Side-chain changes in a minibinder against an Acinetobacter adhesin anchor

The target was a protein from Acinetobacter sp. ANC 3813 containing the YadA-like C-terminal membrane anchor domain of a trimeric autotransporter adhesin. The site lay mainly on its β-strands, where glycines and small polar residues are interspersed with larger hydrophobic ones.

Target sequence, possibly only part of the full protein: MHGHGNGHGSHGNGHGGVQGPIGPQGPIGPQGETGAAGEKGDTGADGVNGLSAYEVALGNGFDGTESEWLLSLKGMDGQSFSGEEYLNESKNYTDSRINDLNRRFDNFKGSVYAAVASSIAIASLPQPTDAGYSMLSIGAGTWKSEQGFAIGFSGVTQNNKYVYKMAASGNTEGDFGAGASVGVQWK

Starting binder, 65 residues: DDDFDGPFVIGVKLGEGDDLLDAVEKILTLLKELRSRDEVKNKKPIDMSIKAAEKLKEKLEKAKQ

Predicted starting complex, target first:
Amino acid sequence: MHGHGNGHGSHGNGHGGVQGPIGPQGPIGPQGETGAAGEKGDTGADGVNGLSAYEVALGNGFDGTESEWLLSLKGMDGQSFSGEEYLNESKNYTDSRINDLNRRFDNFKGSVYAAVASSIAIASLPQPTDAGYSMLSIGAGTWKSEQGFAIGFSGVTQNNKYVYKMAASGNTEGDFGAGASVGVQWK
Amino acid sequence: DDDFDGPFVIGVKLGEGDDLLDAVEKILTLLKELRSRDEVKNKKPIDMSIKAAEKLKEKLEKAKQ
């Protein structure tokens, strides 16, 4: 017995359910003054929700059900032509924004992985173990699909008290980094 | 294990009397030998390292002038 409706079974459909439009209307309202001319309002109908594409087609988009529901030409005509264009344009815009966001996220992810690879390359650089020696070193590191390289200079002082290292790195994303440290060791 | 396709490191120790430019040349020689091995499939990190070492060599040569 509730065969139509905007409130079927409690579940919306895609337009607001359904596309739309269901209800009858309202007017002018003027309680005003001269004019009682306007009549009355009616109700506005809400739009449809973002359901799956198939659900939208079943609940609203397919002409058979909604056009029968919307016997009023006003709601059906306006929504069927203009609403479909706006829906497609909005979908295209949204898809474009999501694709752009995904591309930016992939680029950021690559930069982060490359920075990790650069850090691994620096961390892999050796240093001399004997006092009074220095070492020029170069190395490479990888993290996931990105790669980094590093070049470093390190050493241990002749009195065996200080250890130093400095390094610079680059990676497959074209980013660079550098670091330096000094340590004090004692017995 | 037969194929090398990953990180590598090369270090050249410098003691009293050693020349930094000679150390760079040794590193370049070792990098080019590593690059030529059949086990190395991904040459990009080695090529980037060779470029960095060549740039360092150029700067060291200019500093001698």
């Amino acid at each position: 017995m509730h065969g139509h409706g905007n409130g079927h079974g409690s579940h919306g459909n895609g337009h607001g359910g359904v596309q739309g439009p269901i209800g009858p209307q309202g007017p002018i309202g003027p309680q005003g003054e001269t004019g009682a001319a306007g009549e009355k309002g009616d109700t506005g109908a809400d739009g449809v929700n973002g359901l799956s594409a198939y659900e939208v087609a079943l609940g609203n988009g397919f002409d058979g059900t909604e056009s029968e529901w919307l016997l009023s030409l006003k709601g059906m005509d306006g929504q069927s032509f203009s609403g479909e264009e706006y829906l497609n344009e909005s979908k295209n815009y949204t898809d474009s924004r999501i694709n752009d966001l995904n591309r930016r996220f992939d680029n950021f992810k690559g930069s982060v992985y490359a920075a990790v690879a650069s850090s691994i390359a620096i961390a892999s650089l050796p240093q001399p173990t004997d006092a009074g020696y220095s070492m020029l070193s170069i190395g490479a590191g990888t993290w996931k699909s990105e790669q980094g390289f590093a070049i470093g200079f390190s050493g241990v002082t002749q009195n065996n008290k200080y250890v130093y290292k400095m390094a610079a790195s680059g990676n497959t994303e074209g980013d660079f980094g550098a670091g330096a440290s000094v340590g004090v060791q004692w017995k | 294990d037969d194929d090398f396709d990953g990180p590598f490191v090369i270090g050249v120790k410098l003691g009293e009397g050693d020349d930094l430019l000679d150390a760079v040349e040794k590193i370049l020689t070792l990098l080019k030998e590593l690059r030529s091995r059949d086990e190395v499939k991904n040459k990009k990190p080695i090529d980037m390292s060779i470029k960095a070492a060549e740039k360092l060599k150029e700067k060291l040569e200019k500093a001698k002038q």

All structures and effects on binding described here were computed, and none was measured.

In the starting model, a binder strand paired with a target strand, with backbone hydrogen bonds from binder Phe8, Ile10, Val12 and Leu14 to target Ala140, Ile138, Leu136 and Ser134, respectively. The binder's first helix lay against target Leu136 and Ile138, and its second reached Ile138, Gln147, Phe149, Asn171 and Thr172. Each trial was made from the running best and compared with it.

1. D1S+K32Y+A53M gave higher predicted affinity and became the running best. In the binder's second helix, Ala53 had only grazed target Ile138, whereas the longer methionine rested against both Ile138 and Ile151. Binder positions 1 and 32 had no lasting contact before or after, and Val24 and Ile27 lost some packing. Better coverage of a hydrophobic patch by Met53 is a plausible explanation, although the three changes were not separated.

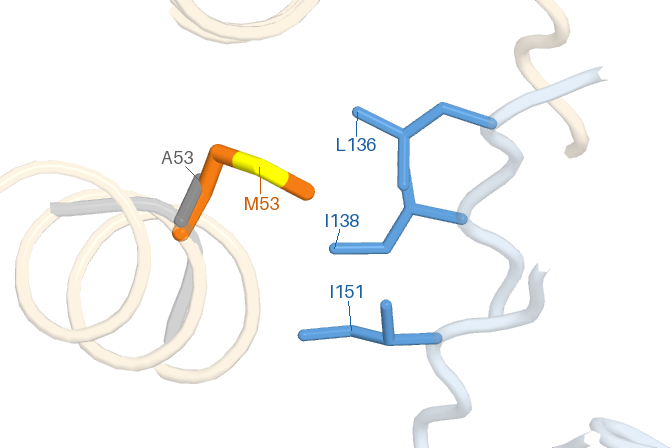
A53M beside target Leu136, Ile138 and Ile151, with the old side chain in gray, the new one in orange and target residues in blue. Here and below, any dashes link polar atoms that lie close in one sampled model; the text counts only contacts that most of the models share.

2. L31E weakened predicted binding. Leu31, in the binder's first helix, had been at the edge of contact with target Ile138. The glutamate sat closer, and binder Phe8, Ile10 and Ile27 also gained contact with Ile138, while Ser49 lost it. The cost of placing a carboxylate against a nonpolar side chain probably outweighed the extra packing.

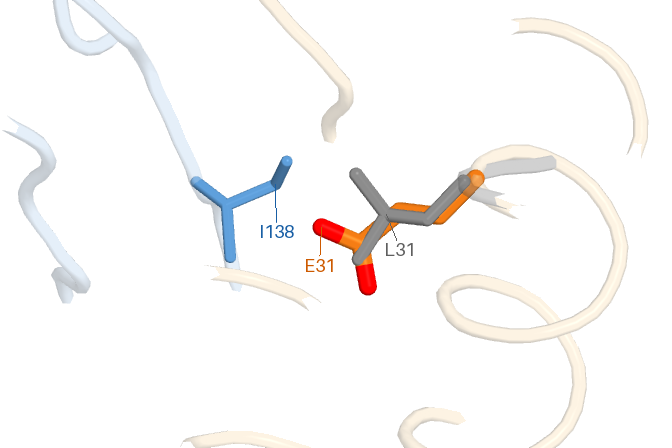
L31E beside target Ile138.

3. With D5H+I10V+S49G, predicted affinity was much lower, and the binder could no longer be placed reliably. Binder Asp5 had brushed target Thr142, Ile10 had formed a backbone hydrogen bond with target Ile138, and Ser49 had leaned on that same residue. Shortening a strand side chain while putting a flexible glycine into a helix may have loosened the fold, but no single change could be blamed.

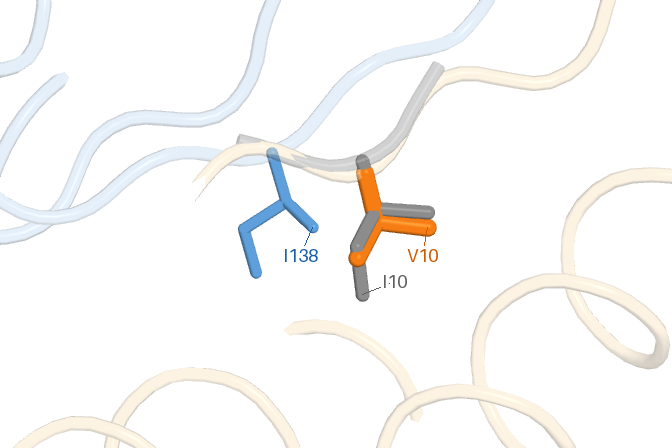
I10V with target Ile138.

4. V12S made a far poorer predicted binder. The backbone hydrogen bond from this strand position to target Leu136 survived, so the contacts did not explain the loss. Valine is β-branched and favors strand geometry more than serine does, and it may have helped hold the binder's strand in shape for pairing.

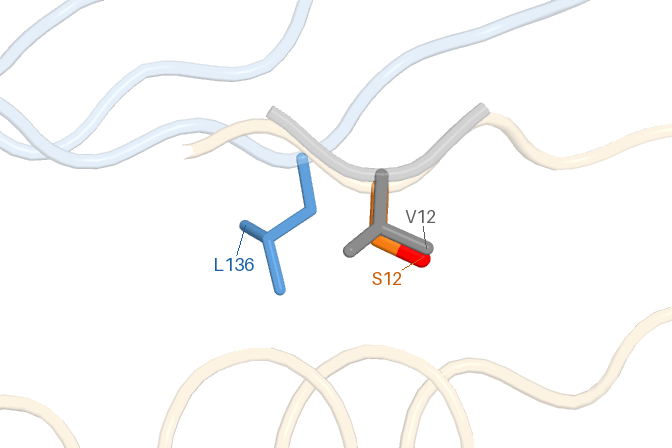
V12S next to target Leu136.

5. Predicted binding was weaker after L20Y. Leu20, in the binder's first helix, had rested on target Leu136. Tyrosine gave up that contact and only skimmed target Phe153, although binder Leu56 now reached Leu136. A rigid ring with a polar tip seemingly fitted this hydrophobic spot less well than leucine.

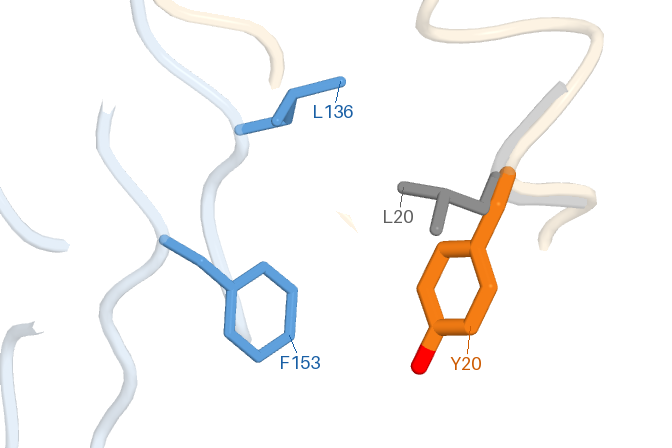
L20Y with target Leu136 and Phe153.

6. K13V lowered predicted affinity. From the binder's strand, Lys13 had formed a salt bridge with target Asp130 and lain against Pro128, Tyr133 and Met135. Valine kept only the Tyr133 contact. Lysine probably suited the position because it offers both a long hydrocarbon stem for packing and a positive tip for the aspartate.

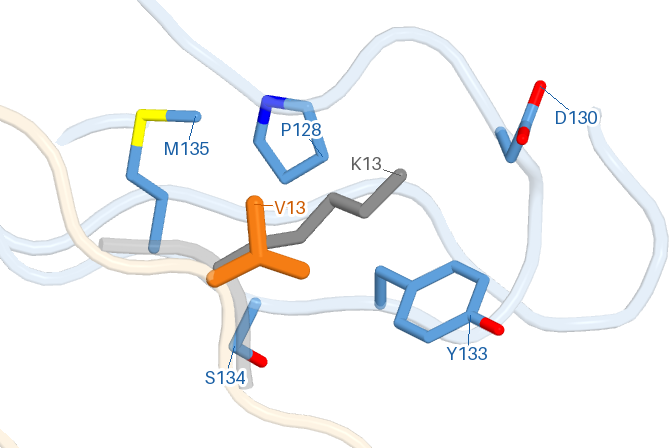
K13V among target Pro128, Asp130, Tyr133, Ser134 and Met135.

7. V9L produced a poorer predicted binder. Val9, on the binder's strand, had touched target Ser124 and Pro126. Leucine kept both and added Leu125, while binder Phe8 gained target Gly139 and binder Lys13 lost target Pro128. These shifts offered no clear explanation, though valine's greater preference for strands may have mattered.

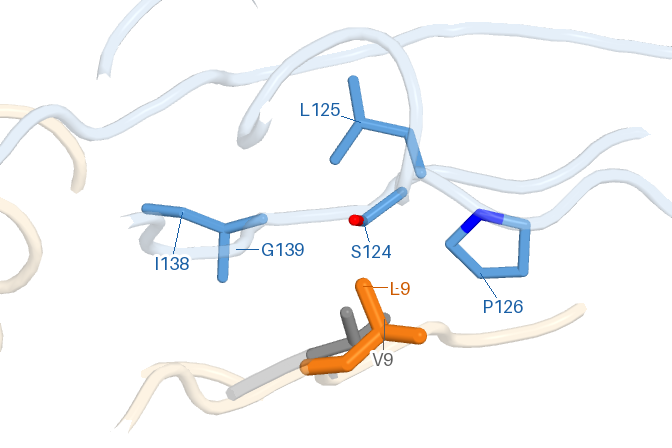
V9L with target Ser124, Leu125, Pro126, Ile138 and Gly139.

8. G6E+L14N+L20F made predicted binding much weaker, leaving no trustworthy model of the complex. Binder Gly6 had been a loop residue without a stable contact, Leu14 had paired with and lain against target Ser134, and Leu20 had covered target Leu136. Lost loop flexibility, a polar residue in the strand or a bulky ring in the helix could each have contributed.

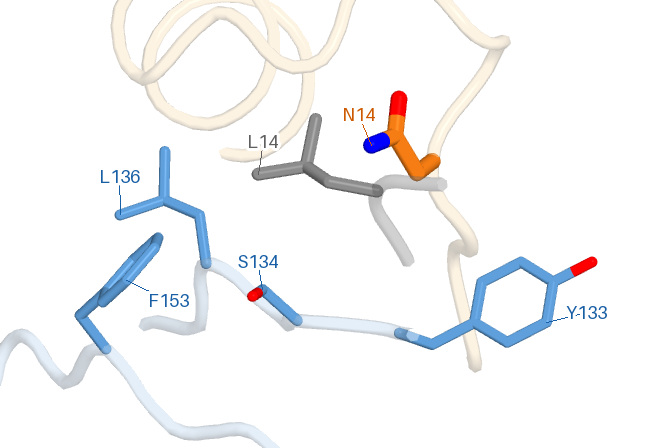
L14N, overlaid on the earlier design's pose, with target Tyr133, Ser134, Leu136 and Phe153.

9. Predicted affinity was far lower for L14M+M48G+M53R, and its binding arrangement was uncertain. Besides altering binder Leu14 opposite target Ser134, the trial replaced two methionines in the second helix. Met48 had contacted target Phe149, Asn171 and Thr172, and Met53 had covered target Ile138 and Ile151. Removing one side chain and charging the other plausibly spoiled this helix face, though their separate effects were unknown.

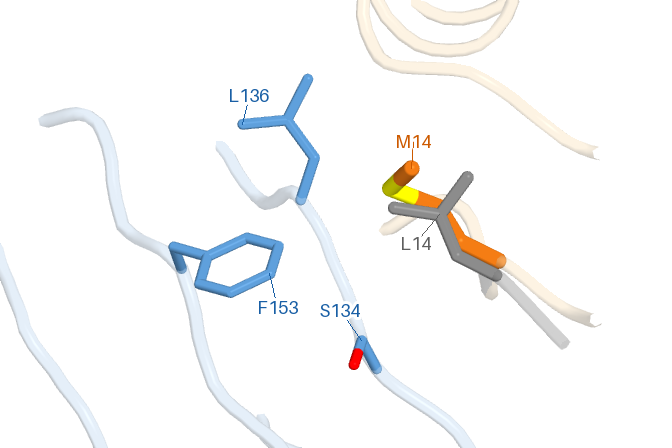
L14M near target Ser134, Leu136 and Phe153.

10. M53H alone gave a much poorer predicted binder, with no dependable placement on the target. Binder Met53 had lain against target Ile138 and Ile151, a surface that offers no side-chain partner for histidine's polar ring. Since alanine had been tolerated here in the starting design, the likely problem was polarity or shape, beyond any loss of reach.

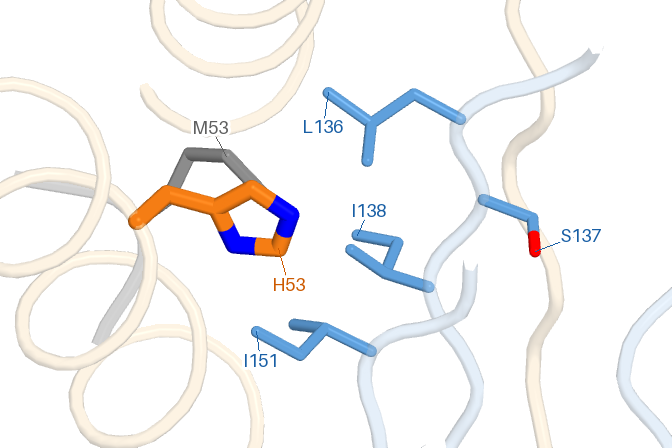
M53H with target Leu136, Ser137, Ile138 and Ile151.

11. V24A strengthened predicted binding and was carried forward. At this position in the binder's first helix, both valine and alanine made only glancing contact with target Leu136. The gains appeared elsewhere, as binder Leu14 reached target Met135 and Leu136, and binder Leu20 reached target Phe153. The smaller side chain may have let those leucines settle closer.

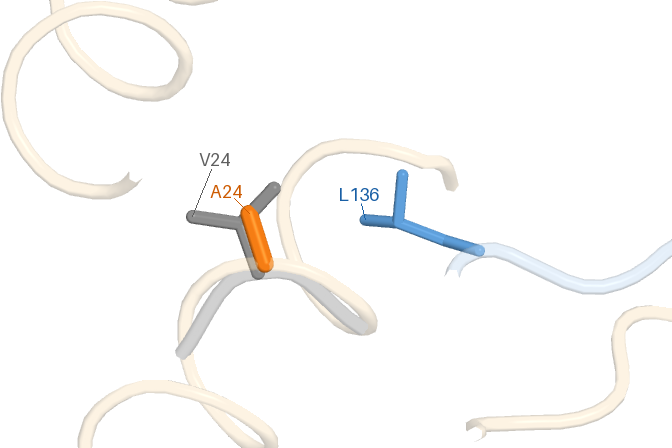
V24A beside target Leu136.

12. With P7M, predicted affinity was higher, and the change joined the running best. Pro7, in the loop just before the binder's strand, had lightly touched target Ala140 and Gly141. Methionine lay along both and extended to Thr142. Binder Phe8 also gained target Ile138, while binder Val9 lost target Ser124. A long, flexible side chain probably covered these small residues better, and removing proline may also have freed the backbone.

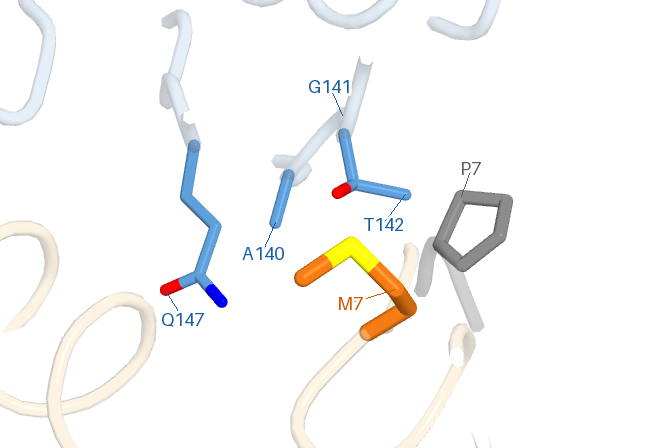
P7M with target Ala140, Gly141, Thr142 and Gln147.

13. L14Y+I27T+A52M led to much weaker predicted binding. Binder Tyr14 retained leucine's contacts, and Met52 added target Ile151 to the Phe149 contact that alanine had made. In the binder's first helix, however, Thr27 only grazed target Leu136 and Ile138, where isoleucine had sat firmly on Leu136. Binder Met7 also lost target Ala140. A more polar helix face or crowding by the larger residues might account for the result.

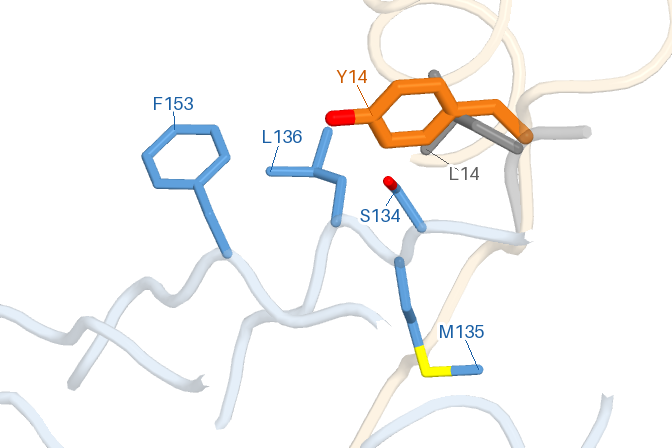
L14Y with target Ser134, Met135, Leu136 and Phe153.

14. F8H left predicted affinity about the same and was not kept. On the binder's strand, histidine preserved the backbone hydrogen bond to target Ala140 but lost phenylalanine's packing against Ile138, Gly139 and Ala140. Binder Met48 and Ala52 meanwhile gained target Gly148 and Ile151, respectively. Either the phenyl ring contributed little, or those gains made up for it.

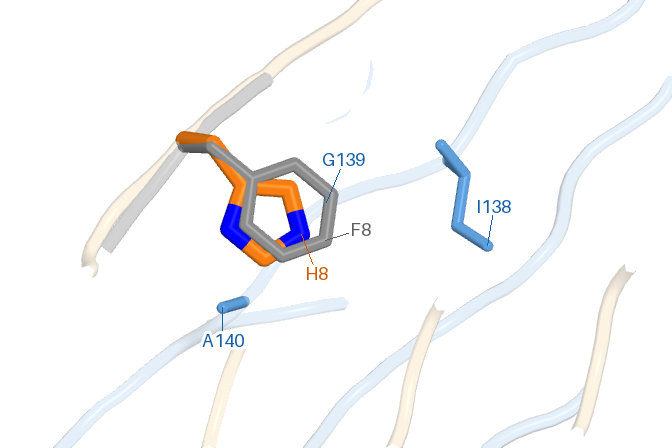
F8H alongside target Ile138, Gly139 and Ala140.

15. M48A was a poorer predicted binder than the running best. From the binder's second helix, Met48 had spanned target Phe149, Asn171 and Thr172, but alanine reached only Phe149. Binder Lys44 lost its own contact with Thr172 as well. Methionine's length appeared to keep this edge of the site engaged.

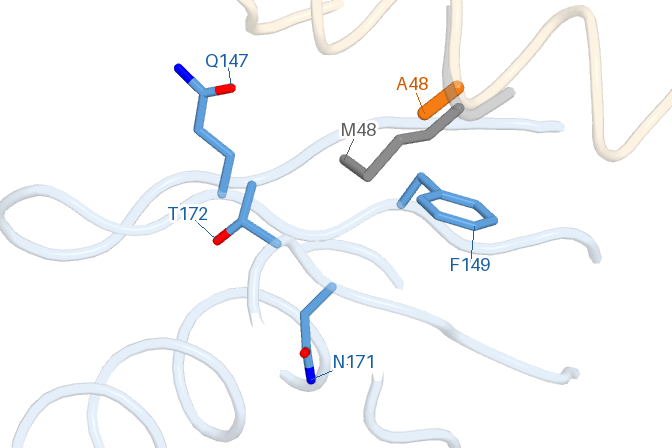
M48A with target Gln147, Phe149, Asn171 and Thr172.

16. F4Y+L14Y+L31I resulted in lower predicted affinity. Binder Tyr4 only brushed target Thr142, on which phenylalanine had rested. Binder Tyr14 kept its backbone pairing but lost target Leu136, and Ile31 lacked even leucine's faint contact with target Ile138. A new hydrogen bond from binder Glu16 to target Tyr133 apparently did not offset the looser packing, which could not be pinned on one change.

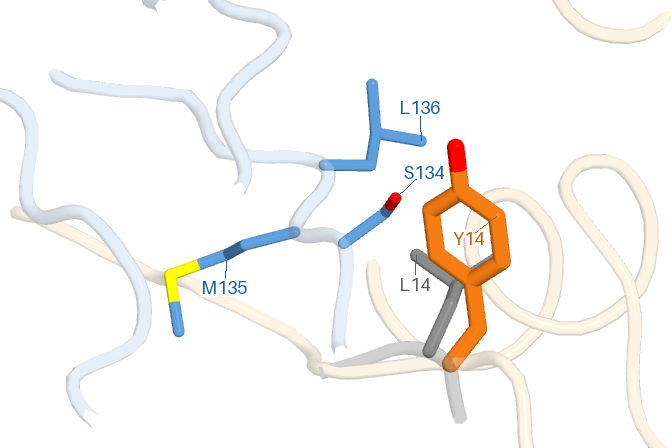
L14Y beside target Ser134, Met135 and Leu136.

17. Predicted binding was far weaker with F8M+I10N+A24L, and no reliable complex emerged. Binder Phe8 and Ile10 had paired with target Ala140 and Ile138, while Ala24 had sat near target Leu136. Asparagine is polar and a poor strand former, and leucine added bulk where trimming had helped in trial 11. Both are reasonable suspects, but neither was tested alone.

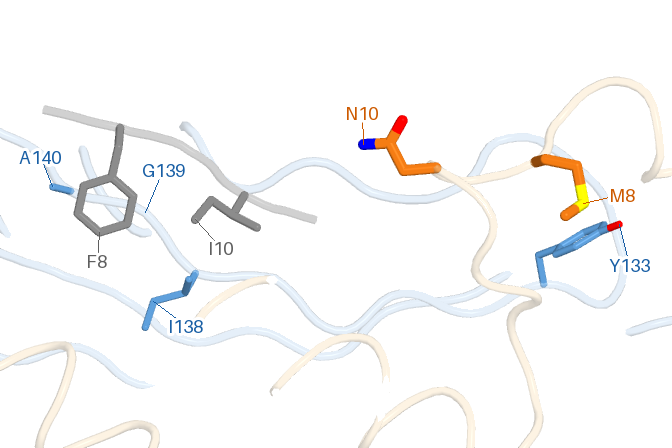
I10N and F8M, overlaid on the earlier design's pose, with target Tyr133, Ile138, Gly139 and Ala140.

18. G6L+K13L+M48L gave much lower predicted affinity and left the binder's position unresolved. Binder Gly6 had skimmed target Ala140, Lys13 had formed the salt bridge to target Asp130, and Met48 had reached target Phe149, Asn171 and Thr172. Leucine lacks glycine's flexibility, lysine's charge and methionine's reach, so several losses may have combined, consistent with trials 6 and 15.

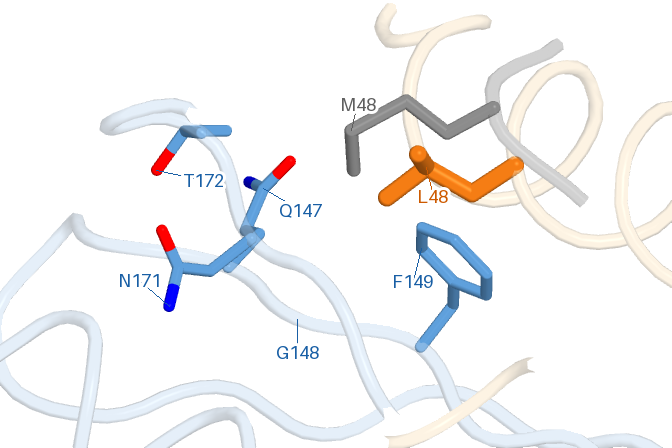
M48L, overlaid on the earlier design's pose, with target Gln147, Gly148, Phe149, Asn171 and Thr172.

The best design overall came from trial 12 and carried D1S+P7M+V24A+K32Y+A53M. It was a far better predicted binder than the starting design, and its interface was modelled with confidence.

Final binder sequence: SDDFDGMFVIGVKLGEGDDLLDAAEKILTLLYELRSRDEVKNKKPIDMSIKAMEKLKEKLEKAKQ

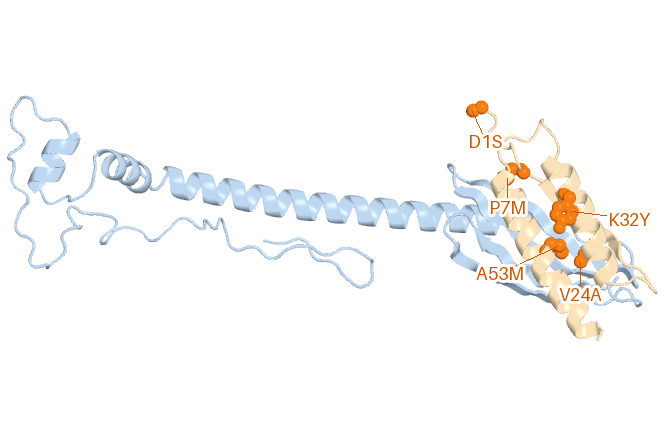
The final complex, with the target in pale blue, the binder in pale orange and side chains that differ from the start as orange spheres.

For this target, the predictions favored a binder strand paired through positions 8, 10, 12 and 14 with the target stretch from Ser134 to Ala140. On that strand, valine was preferred to leucine at 9 and strongly preferred to serine at 12, while position 8 tolerated histidine. Binder Lys13 supplied a long, positive side chain for target Asp130, and methionine at 7 extended coverage over target Ala140 to Thr142. Binder Ile10 and Leu14 looked worth keeping, although they were only replaced alongside other changes.

On the helices, the predictions favored nonpolar side chains sized to the surface: leucine at 20 against target Leu136 and Phe153, a small alanine at 24, methionine at 48 across target Phe149, Asn171 and Thr172, and methionine at 53 over target Leu136, Ile138 and Ile151. They disfavored tyrosine at 20, shortening the side chain at 48, and bringing polar or charged groups against the hydrophobic patch, as with glutamate at 31 or histidine at 53.